# Side-chain edits in a nanobody facing a grass dirigent protein

The target was a dirigent protein from Poaceae, the grass family; the sequence may be one domain of it. Dirigent proteins are known for steering the stereochemistry of phenol coupling in plants. The structures and outcomes below all come from a prediction model, and no experiment has tested them.

Target sequence: MHLHQFPALPGVPNRNEYGVINSTEPIGFGQMYVHDWFLTTGSNANENVVGRLQGFHLQAGQTTTSWYMAHTMVFSDGSFAGSTIEVFGLFGVKPNGQWSITGGTGTFASAHGTIKFTNSQSSTATDDIRELDIHVFHTPEAVV

Starting nanobody sequence: EVQLVESGGGLVQAGGSLRLSCVASGINIEHVRMAWYRQPPGNERDWVATISYENTYDADSVKGRFTVSRDNAKNTLYLQMNSLEPEDTATYYCWDYYFQIWGQGTLVTVSS

Predicted complex (target, then binder):
């Protein structure tokens, strides 16, 4: 699955994130963006959107850069439509990393797991494309 | 306290080469999306080149002639400009995605 981040770049239209706090602290401690990133099955941004990651990223390091991510993955089609996965972790300065799945709704109630991300060769001058490897575990809910 | 400082501009004859530097302070530029822009006299700023992680991208007008790179140990972004043309005359700026800030610029003048 491919995540499409369109950074807020000077003079470039159609960005899917927005700076809401512009920090004046050393190393940008407190800098914050809201984002609405979309997911496709292949690497092409013109493919059908199968989900979205909606949330924010925040520079939360005082001594080293540490982008904290908090977003909900919302599925938009198929048998998972309307279900969510809650995702947290570092959007580090390195091209590869992991996020934690700490919950979900609908089909994904009780969800846990990890998302591994890597930078895609399909990234462009204006757009960051990331490959996501999603490992979600959940237990069917018992209603008593 | 985040600053970007460009240097290396000057007067050069057509066909010549220059290497621009952008020294960052107050941020670590490793894997940061950074870019070079240029502003020709009396015109708007135009995108020149971008580096993001290990990938580089160039505007069509400079493809094959300009190379963006960085040295993480020196916290410095570079623009190597070869086969310079009079149309490359501009003030060159570096830009940082994290803080969306600009350097002060460095003037490049290419004479015929």
């Amino acid at each position: 699955m491919h995540l499409h981040q369109f950074p807020a770049l000077p003079g470039v239209p159609n960005r899917n994130e927005y700076g809401v706090i512009n920090s004046t602290e050393p190393i940008g401690f407190g800098q914050m963006y809201v984002h609405d990133w979309f997911l496709t099955t292949g690497s092409n941004a013109n493919e059908n959107v199968v989900g979205r990651l909606q949330g924010f990223h925040l520079q939360a390091g005082q001594t080293t850069t540490s982008w904290y991510m908090a977003h909900t993955m919302v599925f938009s089609d198929g048998s998972f439509a309307g279900s969510t996965i809650e995702v947290f972790g570092l959007f580090g300065v390195k091209p590869n990393g992991q996020w934690s799945i700490t919950g979900g709704t609908g089909t994904f109630a009780s969800a846990h797991g990890t998302i591994k991300f890597t930078n895609s060769q399909s990234s462009t001058a204006t757009d960051d494309i990331r490959e996501l490897d999603i490992h979600v575990f959940h237990t069917p809910e018992a209603v008593v | 306290e985040v600053q970007l400082v460009e240097s290396g501009g000057g007067l050069v004859q057509a066909g010549g080469s220059l290497r621009l530097s952008c020294v960052a302070s107050g941020i670590n530029i490793e894997h940061v999306r950074m870019a070079w822009y240029r502003q020709p006299p009396g015109n708007e700023r135009d995108w020149v080149a971008t580096i993001s992680y290990e990938n580089t991208y160039d505007a069509d007008s400079v493809k094959g002639r300009f190379t963006v790179s960085r040295d993480n140990a020196k916290n410095t972004l570079y623009l190597q400009m070869n086969s310079l043309e009079p149309e490359d005359t501009a003030t060159y700026y570096c830009w940082d995605y994290y803080f969306q800030i600009w350097g002060q610029g460095t003037l490049v003048t290419v004479s015929s």

## The site and the starting interface

Residues are numbered sequentially along each chain. The target site combined strand residues, including E17, Y33, W67 and D128, with loops around P7-P10, T24-G28, V93-P95 and S120-D127. It offered nonpolar and aromatic surface, exposed loop backbone and two acids, E17 and D128.

In the starting binder, CDR1 placed H31 against target V93-P95 and R33 in a salt bridge with target D128. In CDR2, Y53 lay against target K94, P95 and N119, and Y57 against S123-A125. CDR3 supplied W95, Y97, Y98, F99 and Q100, which covered target residues from P7 to W67. This design was the first parent.

## Step 1: Y53->W + Y98->I

The Y53->W + Y98->I variant was likely to bind the target about as well as the parent, which was kept. Binder Y53 had touched target K94, P95 and N119 and hydrogen-bonded to R130. W53 gave up N119 and R130 but added F91 and V93. Y98 had hydrogen-bonded to target W67; I98 kept only packing there, added G28 and T65, and moved its backbone hydrogen bond from Y33 to Q31. New nonpolar contact may have offset the lost polar contact.

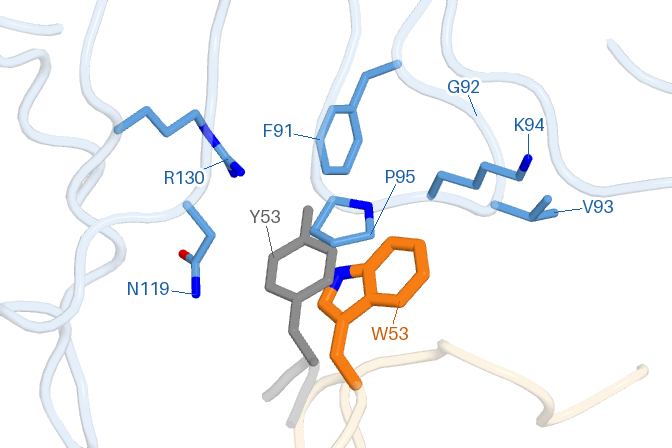
Binder Y53->W near target F91, V93, K94, P95 and R130, with the old side chain gray, the new one orange and target residues blue. The close-ups each come from a single predicted structure, whose polar contacts are dashed; the text follows the consensus of the predictions, so the two can differ.

## Step 2: Y57->F + Y98->L

Introducing Y57->F + Y98->L was predicted to leave binding to the target intact, and the parent stayed. Y57 had packed against target S123, T124 and A125 and hydrogen-bonded to the S123 backbone; Y98 had engaged Y33 and W67. Neither new side chain was placed reliably, so the contacts cannot explain the result. Both edits remove a hydroxyl while keeping a nonpolar side chain.

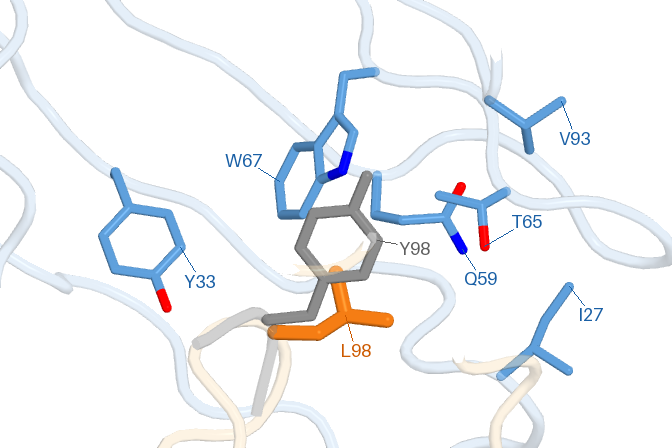
Binder Y98->L near target I27, Y33, T65, W67 and V93.

## Step 3: Y57->I + Y97->T

The predicted verdict on Y57->I + Y97->T was unchanged binding, so the parent stayed. I57 held only target A125. Y97 had contacted target P7 and hydrogen-bonded to E17, with a backbone hydrogen bond to Y33; T97 touched only L9. Binder Q100 also lost its bond to the A8 backbone. Small gains by binder Y37, W47 and T50 may have compensated, though the contacts do not settle it.

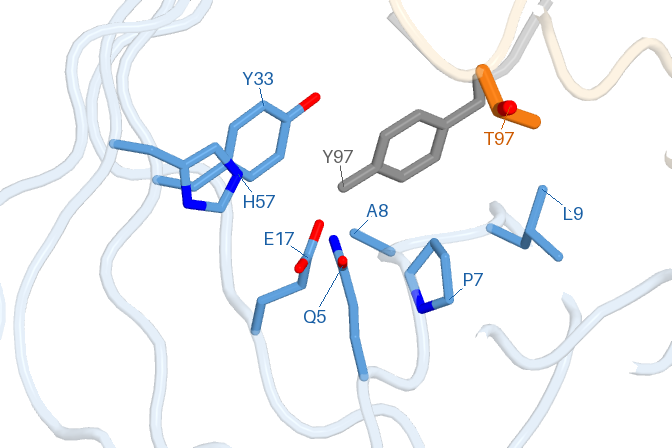
Binder Y97->T near target P7, L9, E17 and Y33.

## Step 4: R33->Y + Y53->L

The R33->Y + Y53->L variant was likely to bind the target less avidly than the parent, which was retained. R33 had paired with target D128 and hydrogen-bonded to the backbone of T124 and A125, while Y53 had covered K94, P95 and N119. The new side chains had no dependable placement. Tyrosine carries no positive charge to answer D128, a plausible cost, but Y53->L may have contributed.

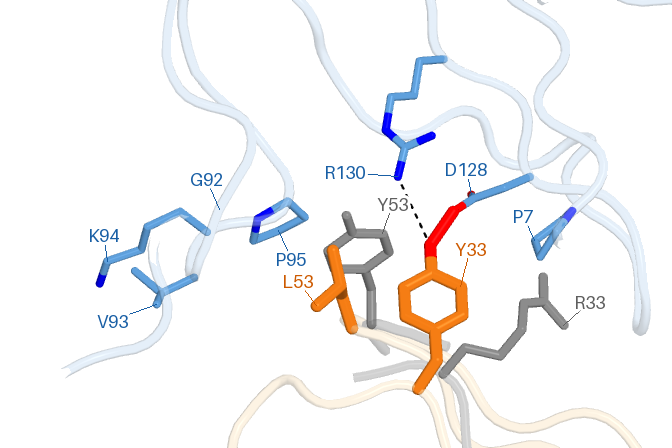
Binder R33->Y and Y53->L near target P7, K94, P95, D128 and R130.

## Step 5: R33->K + Y57->F + Y98->L

Introducing R33->K + Y57->F + Y98->L was predicted to lower binding to the target, leaving the parent in place. The same parent had tolerated Y57->F + Y98->L in step 2, so adding R33->K accounted for the difference in this setting. Lysine preserves the positive charge facing target D128, so charge alone does not explain the loss. None of the three new side chains was confidently positioned.

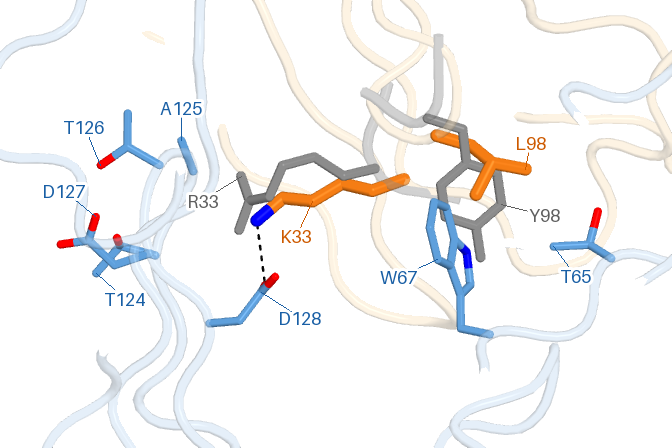
Binder R33->K and Y98->L near target W67, T124, A125, D127 and D128.

## Step 6: Y57->F + Y97->R

The predicted verdict on Y57->F + Y97->R was improved binding, and both edits were carried into a new parent. F57 kept the packing on target S123, T124 and A125 without the hydrogen bond to the S123 backbone. R97 stayed against target P7 and formed salt bridges with E17 and D128, despite lying near the like-charged R130. It gave up the backbone bond to Y33. A positive side chain between two acids probably helped, although the edits were not separated.

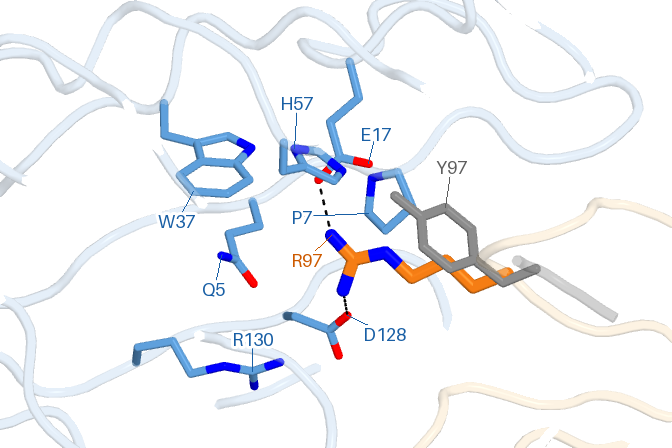
Binder Y97->R near target P7, E17, D128 and R130.

## Step 7: R33->K + R97->F + Q100->R

The R33->K + R97->F + Q100->R variant was likely to bind the target less avidly than the parent, which remained. K33 kept the salt bridge with target D128 and hydrogen bonds to the T124 and D127 backbone. F97 packed on P7, L9 and T126 but lost both salt bridges. R100 paired with target E17 and touched A8 and Y33, replacing Q100's bond to the A8 backbone. Loss of charge at 97 may have contributed, but three edits changed together.

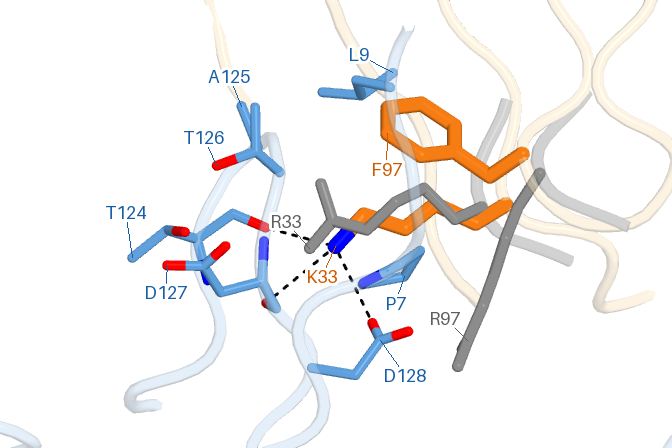
Binder R33->K and R97->F near target P7, L9, T126, D127 and D128.

## Step 8: Y53->F + Y98->L

Introducing Y53->F + Y98->L was predicted to lower binding to the target, and the parent was unchanged. Y53 had touched target K94, P95, N119 and R130; F53 reached only F91 and P95. L98 preserved the packing on W67 and the backbone hydrogen bond to Y33. Binder V2 also lost I27. The reduced contact at 53 may explain the drop, though no variant isolated it.

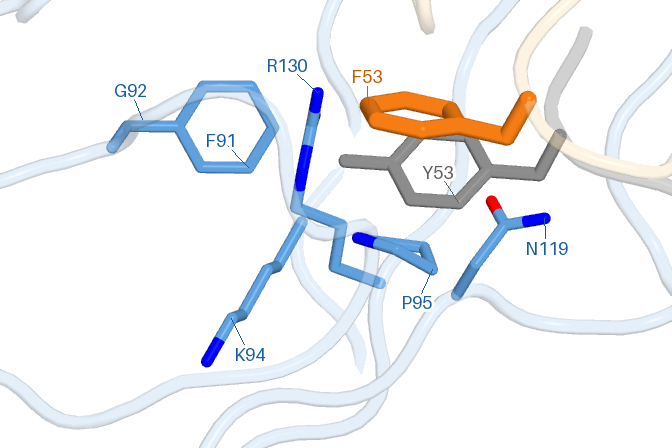
Binder Y53->F near target F91, K94, P95, N119 and R130.

## Step 9: E30->D + Y53->D + Y98->R

The predicted verdict on E30->D + Y53->D + Y98->R was greatly reduced binding, so the parent stayed. E30 had only grazed target V93, whereas Y53 and Y98 had made substantial contacts. No new side chain was placed with confidence. A charged arginine probably suited the aromatic surface of target W67 poorly, but the three edits cannot be separated.

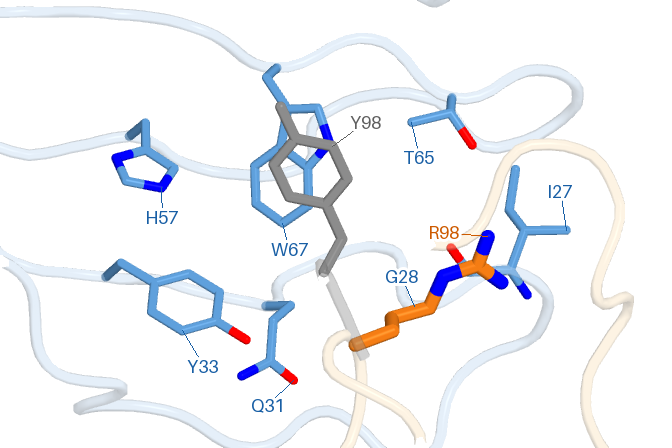
Binder Y98->R near target I27, Q31, Y33, T65 and W67.

## Step 10: E30->D + Y53->R

The E30->D + Y53->R variant was likely to bind the target far less avidly than the parent, which was kept. Y53 had rested on target K94, P95, N119 and R130. With no reliable position for either new side chain, the cause stayed open. Like charge between R53 and target K94 or R130 was one possibility; E30->D was another shared suspect with step 9.

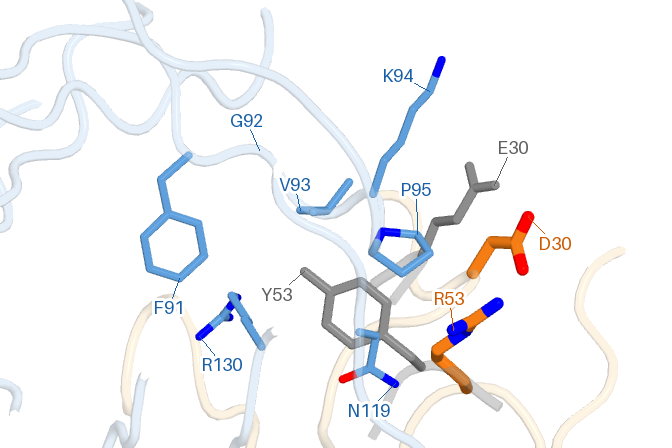
Binder E30->D and Y53->R near target V93, K94, P95, N119 and R130.

## Step 11: R33->K + N55->R

Introducing R33->K + N55->R was predicted to raise binding to the target. Both edits joined Y57->F and Y97->R in the new parent. K33 retained the salt bridge with target D128 and the bonds to the T124 and D127 backbone, losing the one to A125. N55 had hydrogen-bonded to the S120 backbone; R55 instead bonded to the Q121 backbone and packed on Q121. The longer side chain at 55 may have helped, but the gain belongs to the pair.

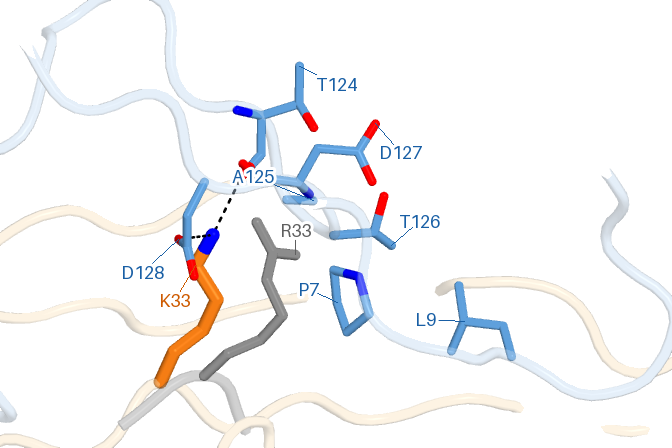
Binder R33->K near target T124, A125, D127 and D128.

## Step 12: S52->D + Y53->R + Y98->L

The predicted verdict on S52->D + Y53->R + Y98->L was improved binding, and all three edits entered the parent. Contacts became fewer: R53 kept only target P95, and L98 kept W67 and V93 but lost F91 and the hydrogen bonds to Y33 and V93. D52, where serine had made no steady contact, sat near the like-charged D128. These contacts do not explain the gain. Y53->R had accompanied a large predicted loss in step 10, so its effect appeared to depend on its companions or the parent.

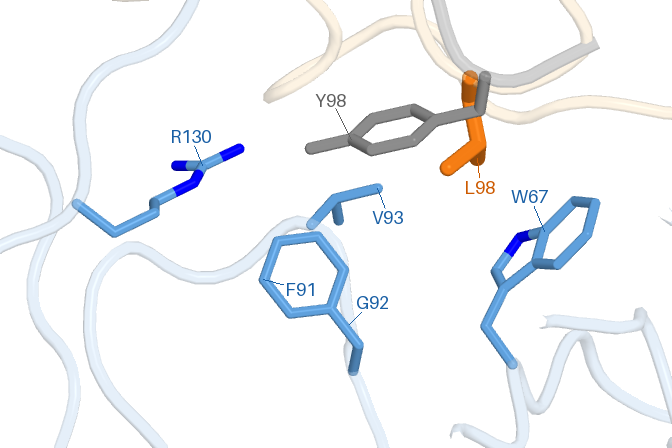
Binder Y98->L near target W67, F91, V93 and R130.

## Step 13: R97->Y + Q100->Y

The R97->Y + Q100->Y variant was likely to bind the target far less avidly than the parent, which was retained. R97 had bridged target E17 and D128; Y97 instead hydrogen-bonded to the A125 backbone and packed on T126. Y100 bonded to Q5 and E17 but lost P7 and the A8 backbone. Binder E1 also lost T24 and E25. Removing the positive charge at 97 probably mattered, without excluding a cost at 100.

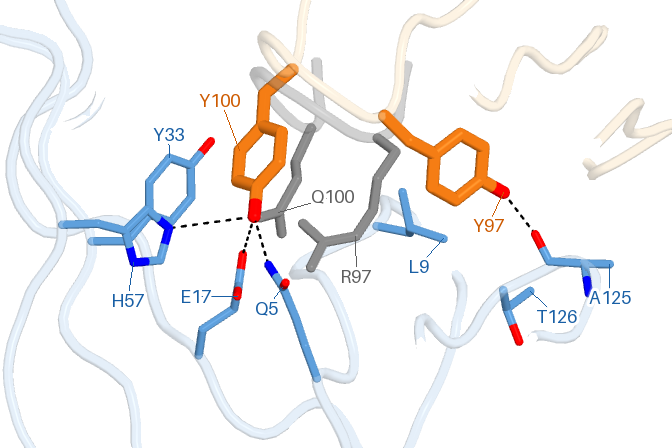
Binder R97->Y and Q100->Y near target Q5, E17, Y33, A125 and T126.

## Step 14: K33->M + R53->K + R55->E

Introducing K33->M + R53->K + R55->E was predicted to lower binding to the target sharply, and the parent stayed. K33 had paired with target D128, R53 had packed on P95, and R55 had hydrogen-bonded to the backbone of Q121 and S123. The replacements had no trustworthy placement. Methionine cannot form a salt bridge with D128, a likely part of the loss, but the edits were not isolated.

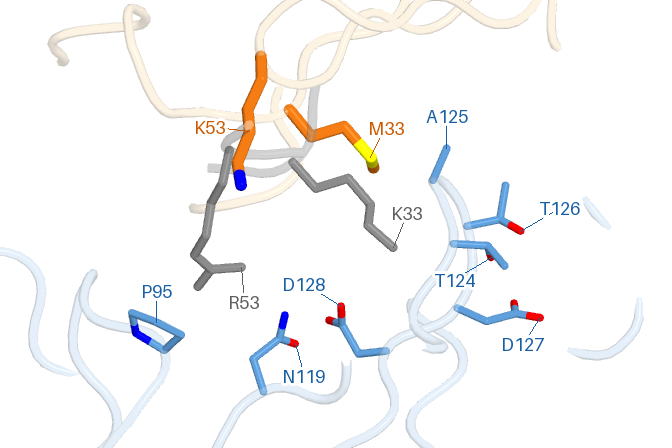
Binder K33->M and R53->K near target P95, T124, D127 and D128.

## Step 15: H31->Y + Q100->Y

The predicted verdict on H31->Y + Q100->Y was greatly reduced binding, leaving the parent unchanged. H31 had packed on target V93, whereas Y31 made only marginal contact with V93 and P95. Y100 kept E17 and Y33 but again lost P7 and the hydrogen bond to the A8 backbone. Binder E1, K33 and W95 each lost a contact too. The missing polar contact with A8 may have contributed.

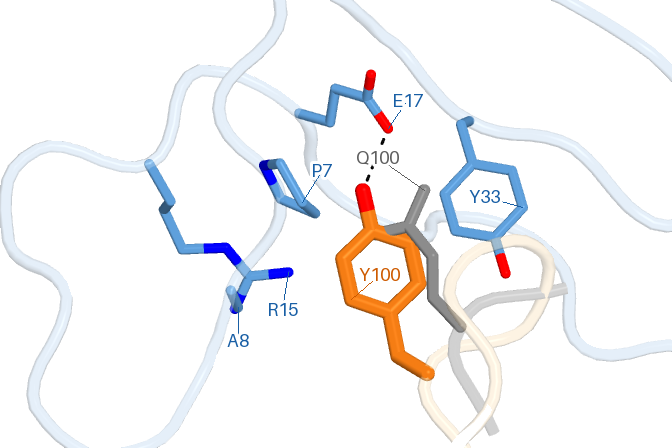
Binder Q100->Y near target P7, A8, E17 and Y33.

## Step 16: H31->Y + F99->N

The H31->Y + F99->N variant was likely to bind the target far less avidly than the parent, which was kept. F99 had packed on target G28, Q31, Q59 and W67, with a backbone hydrogen bond to Y33. N99 exchanged all of this for one hydrogen bond to T65, and Y31 made no steady contact. A small polar side chain probably could not replace phenylalanine's nonpolar contact, though H31->Y may have added to the loss.

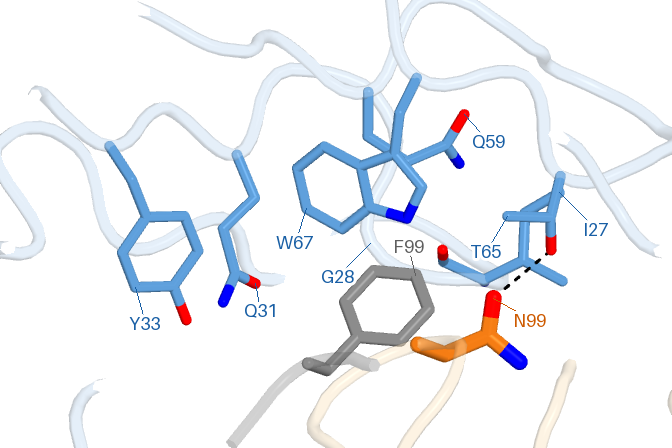
Binder F99->N near target G28, Q31, Q59, T65 and W67.

## Step 17: R97->Y + F99->N

Introducing R97->Y + F99->N was predicted to lower binding to the target sharply, so the parent stood. The edits replaced the side chain pairing with target E17 and D128 and the one packed around W67. Neither replacement was placed reliably. Loss of charge at 97 and of nonpolar surface at 99 are both plausible causes.

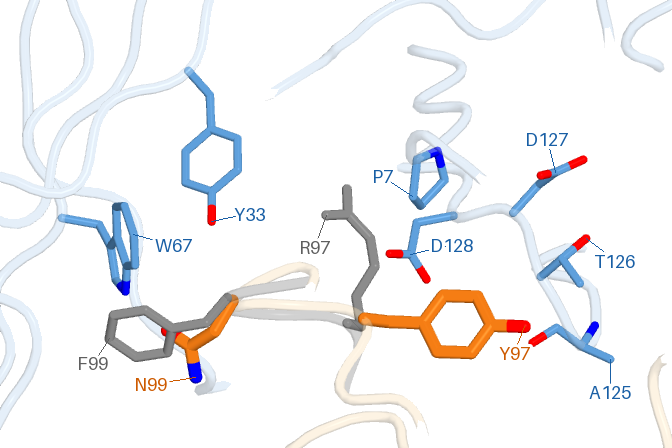
Binder R97->Y and F99->N, laid onto the earlier design's pose, near target Y33, W67, A125, D127 and D128.

## The final design

The best design was the parent formed in step 12, carrying R33->K, S52->D, Y53->R, N55->R, Y57->F, Y97->R and Y98->L. It was predicted to bind far better than the starting nanobody, with moderate confidence in the modelled interface.

Final nanobody sequence: EVQLVESGGGLVQAGGSLRLSCVASGINIEHVKMAWYRQPPGNERDWVATIDRERTFDADSVKGRFTVSRDNAKNTLYLQMNSLEPEDTATYYCWDRLFQIWGQGTLVTVSS

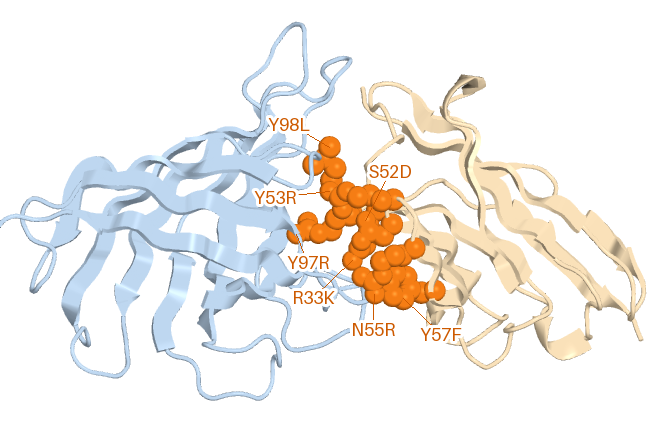
The whole final complex, with the target pale blue, the binder pale orange and the side chains that differ from the start as orange spheres.

## What this target wants from a binder

The predictions favored positive side chains at binder positions 33 and 97, facing target D128 and the E17/D128 pair. Lysine at 33 was carried forward, but it also appeared in weaker combinations, so its value over arginine is unsettled. At 97, arginine arrived with a predicted gain; phenylalanine and tyrosine accompanied losses, while threonine was neutral in the starting design.

CDR3 also favored phenylalanine at 99, against target W67 and its neighbors, and glutamine at 100, reaching E17 and the A8 backbone. Asparagine at 99 and tyrosine or arginine at 100 are best avoided, though each was tested only in company. Leucine at 98 suited the nonpolar surface of W67 and V93 in the final design, but its earlier results were mixed; arginine there appeared only in a large predicted loss.

In CDR2, arginine at 55 could reach the loop backbone at Q121 and S123, and phenylalanine at 57 could pack on T124 and A125. Glutamate at 55 looked unpromising. Position 53 depended on context, and D52 has no clear contact-based rationale. In CDR1, the predictions favored keeping H31 against V93 and gave no support for E30->D. Because nearly every loss involved several edits, these preferences are best tested one side chain at a time.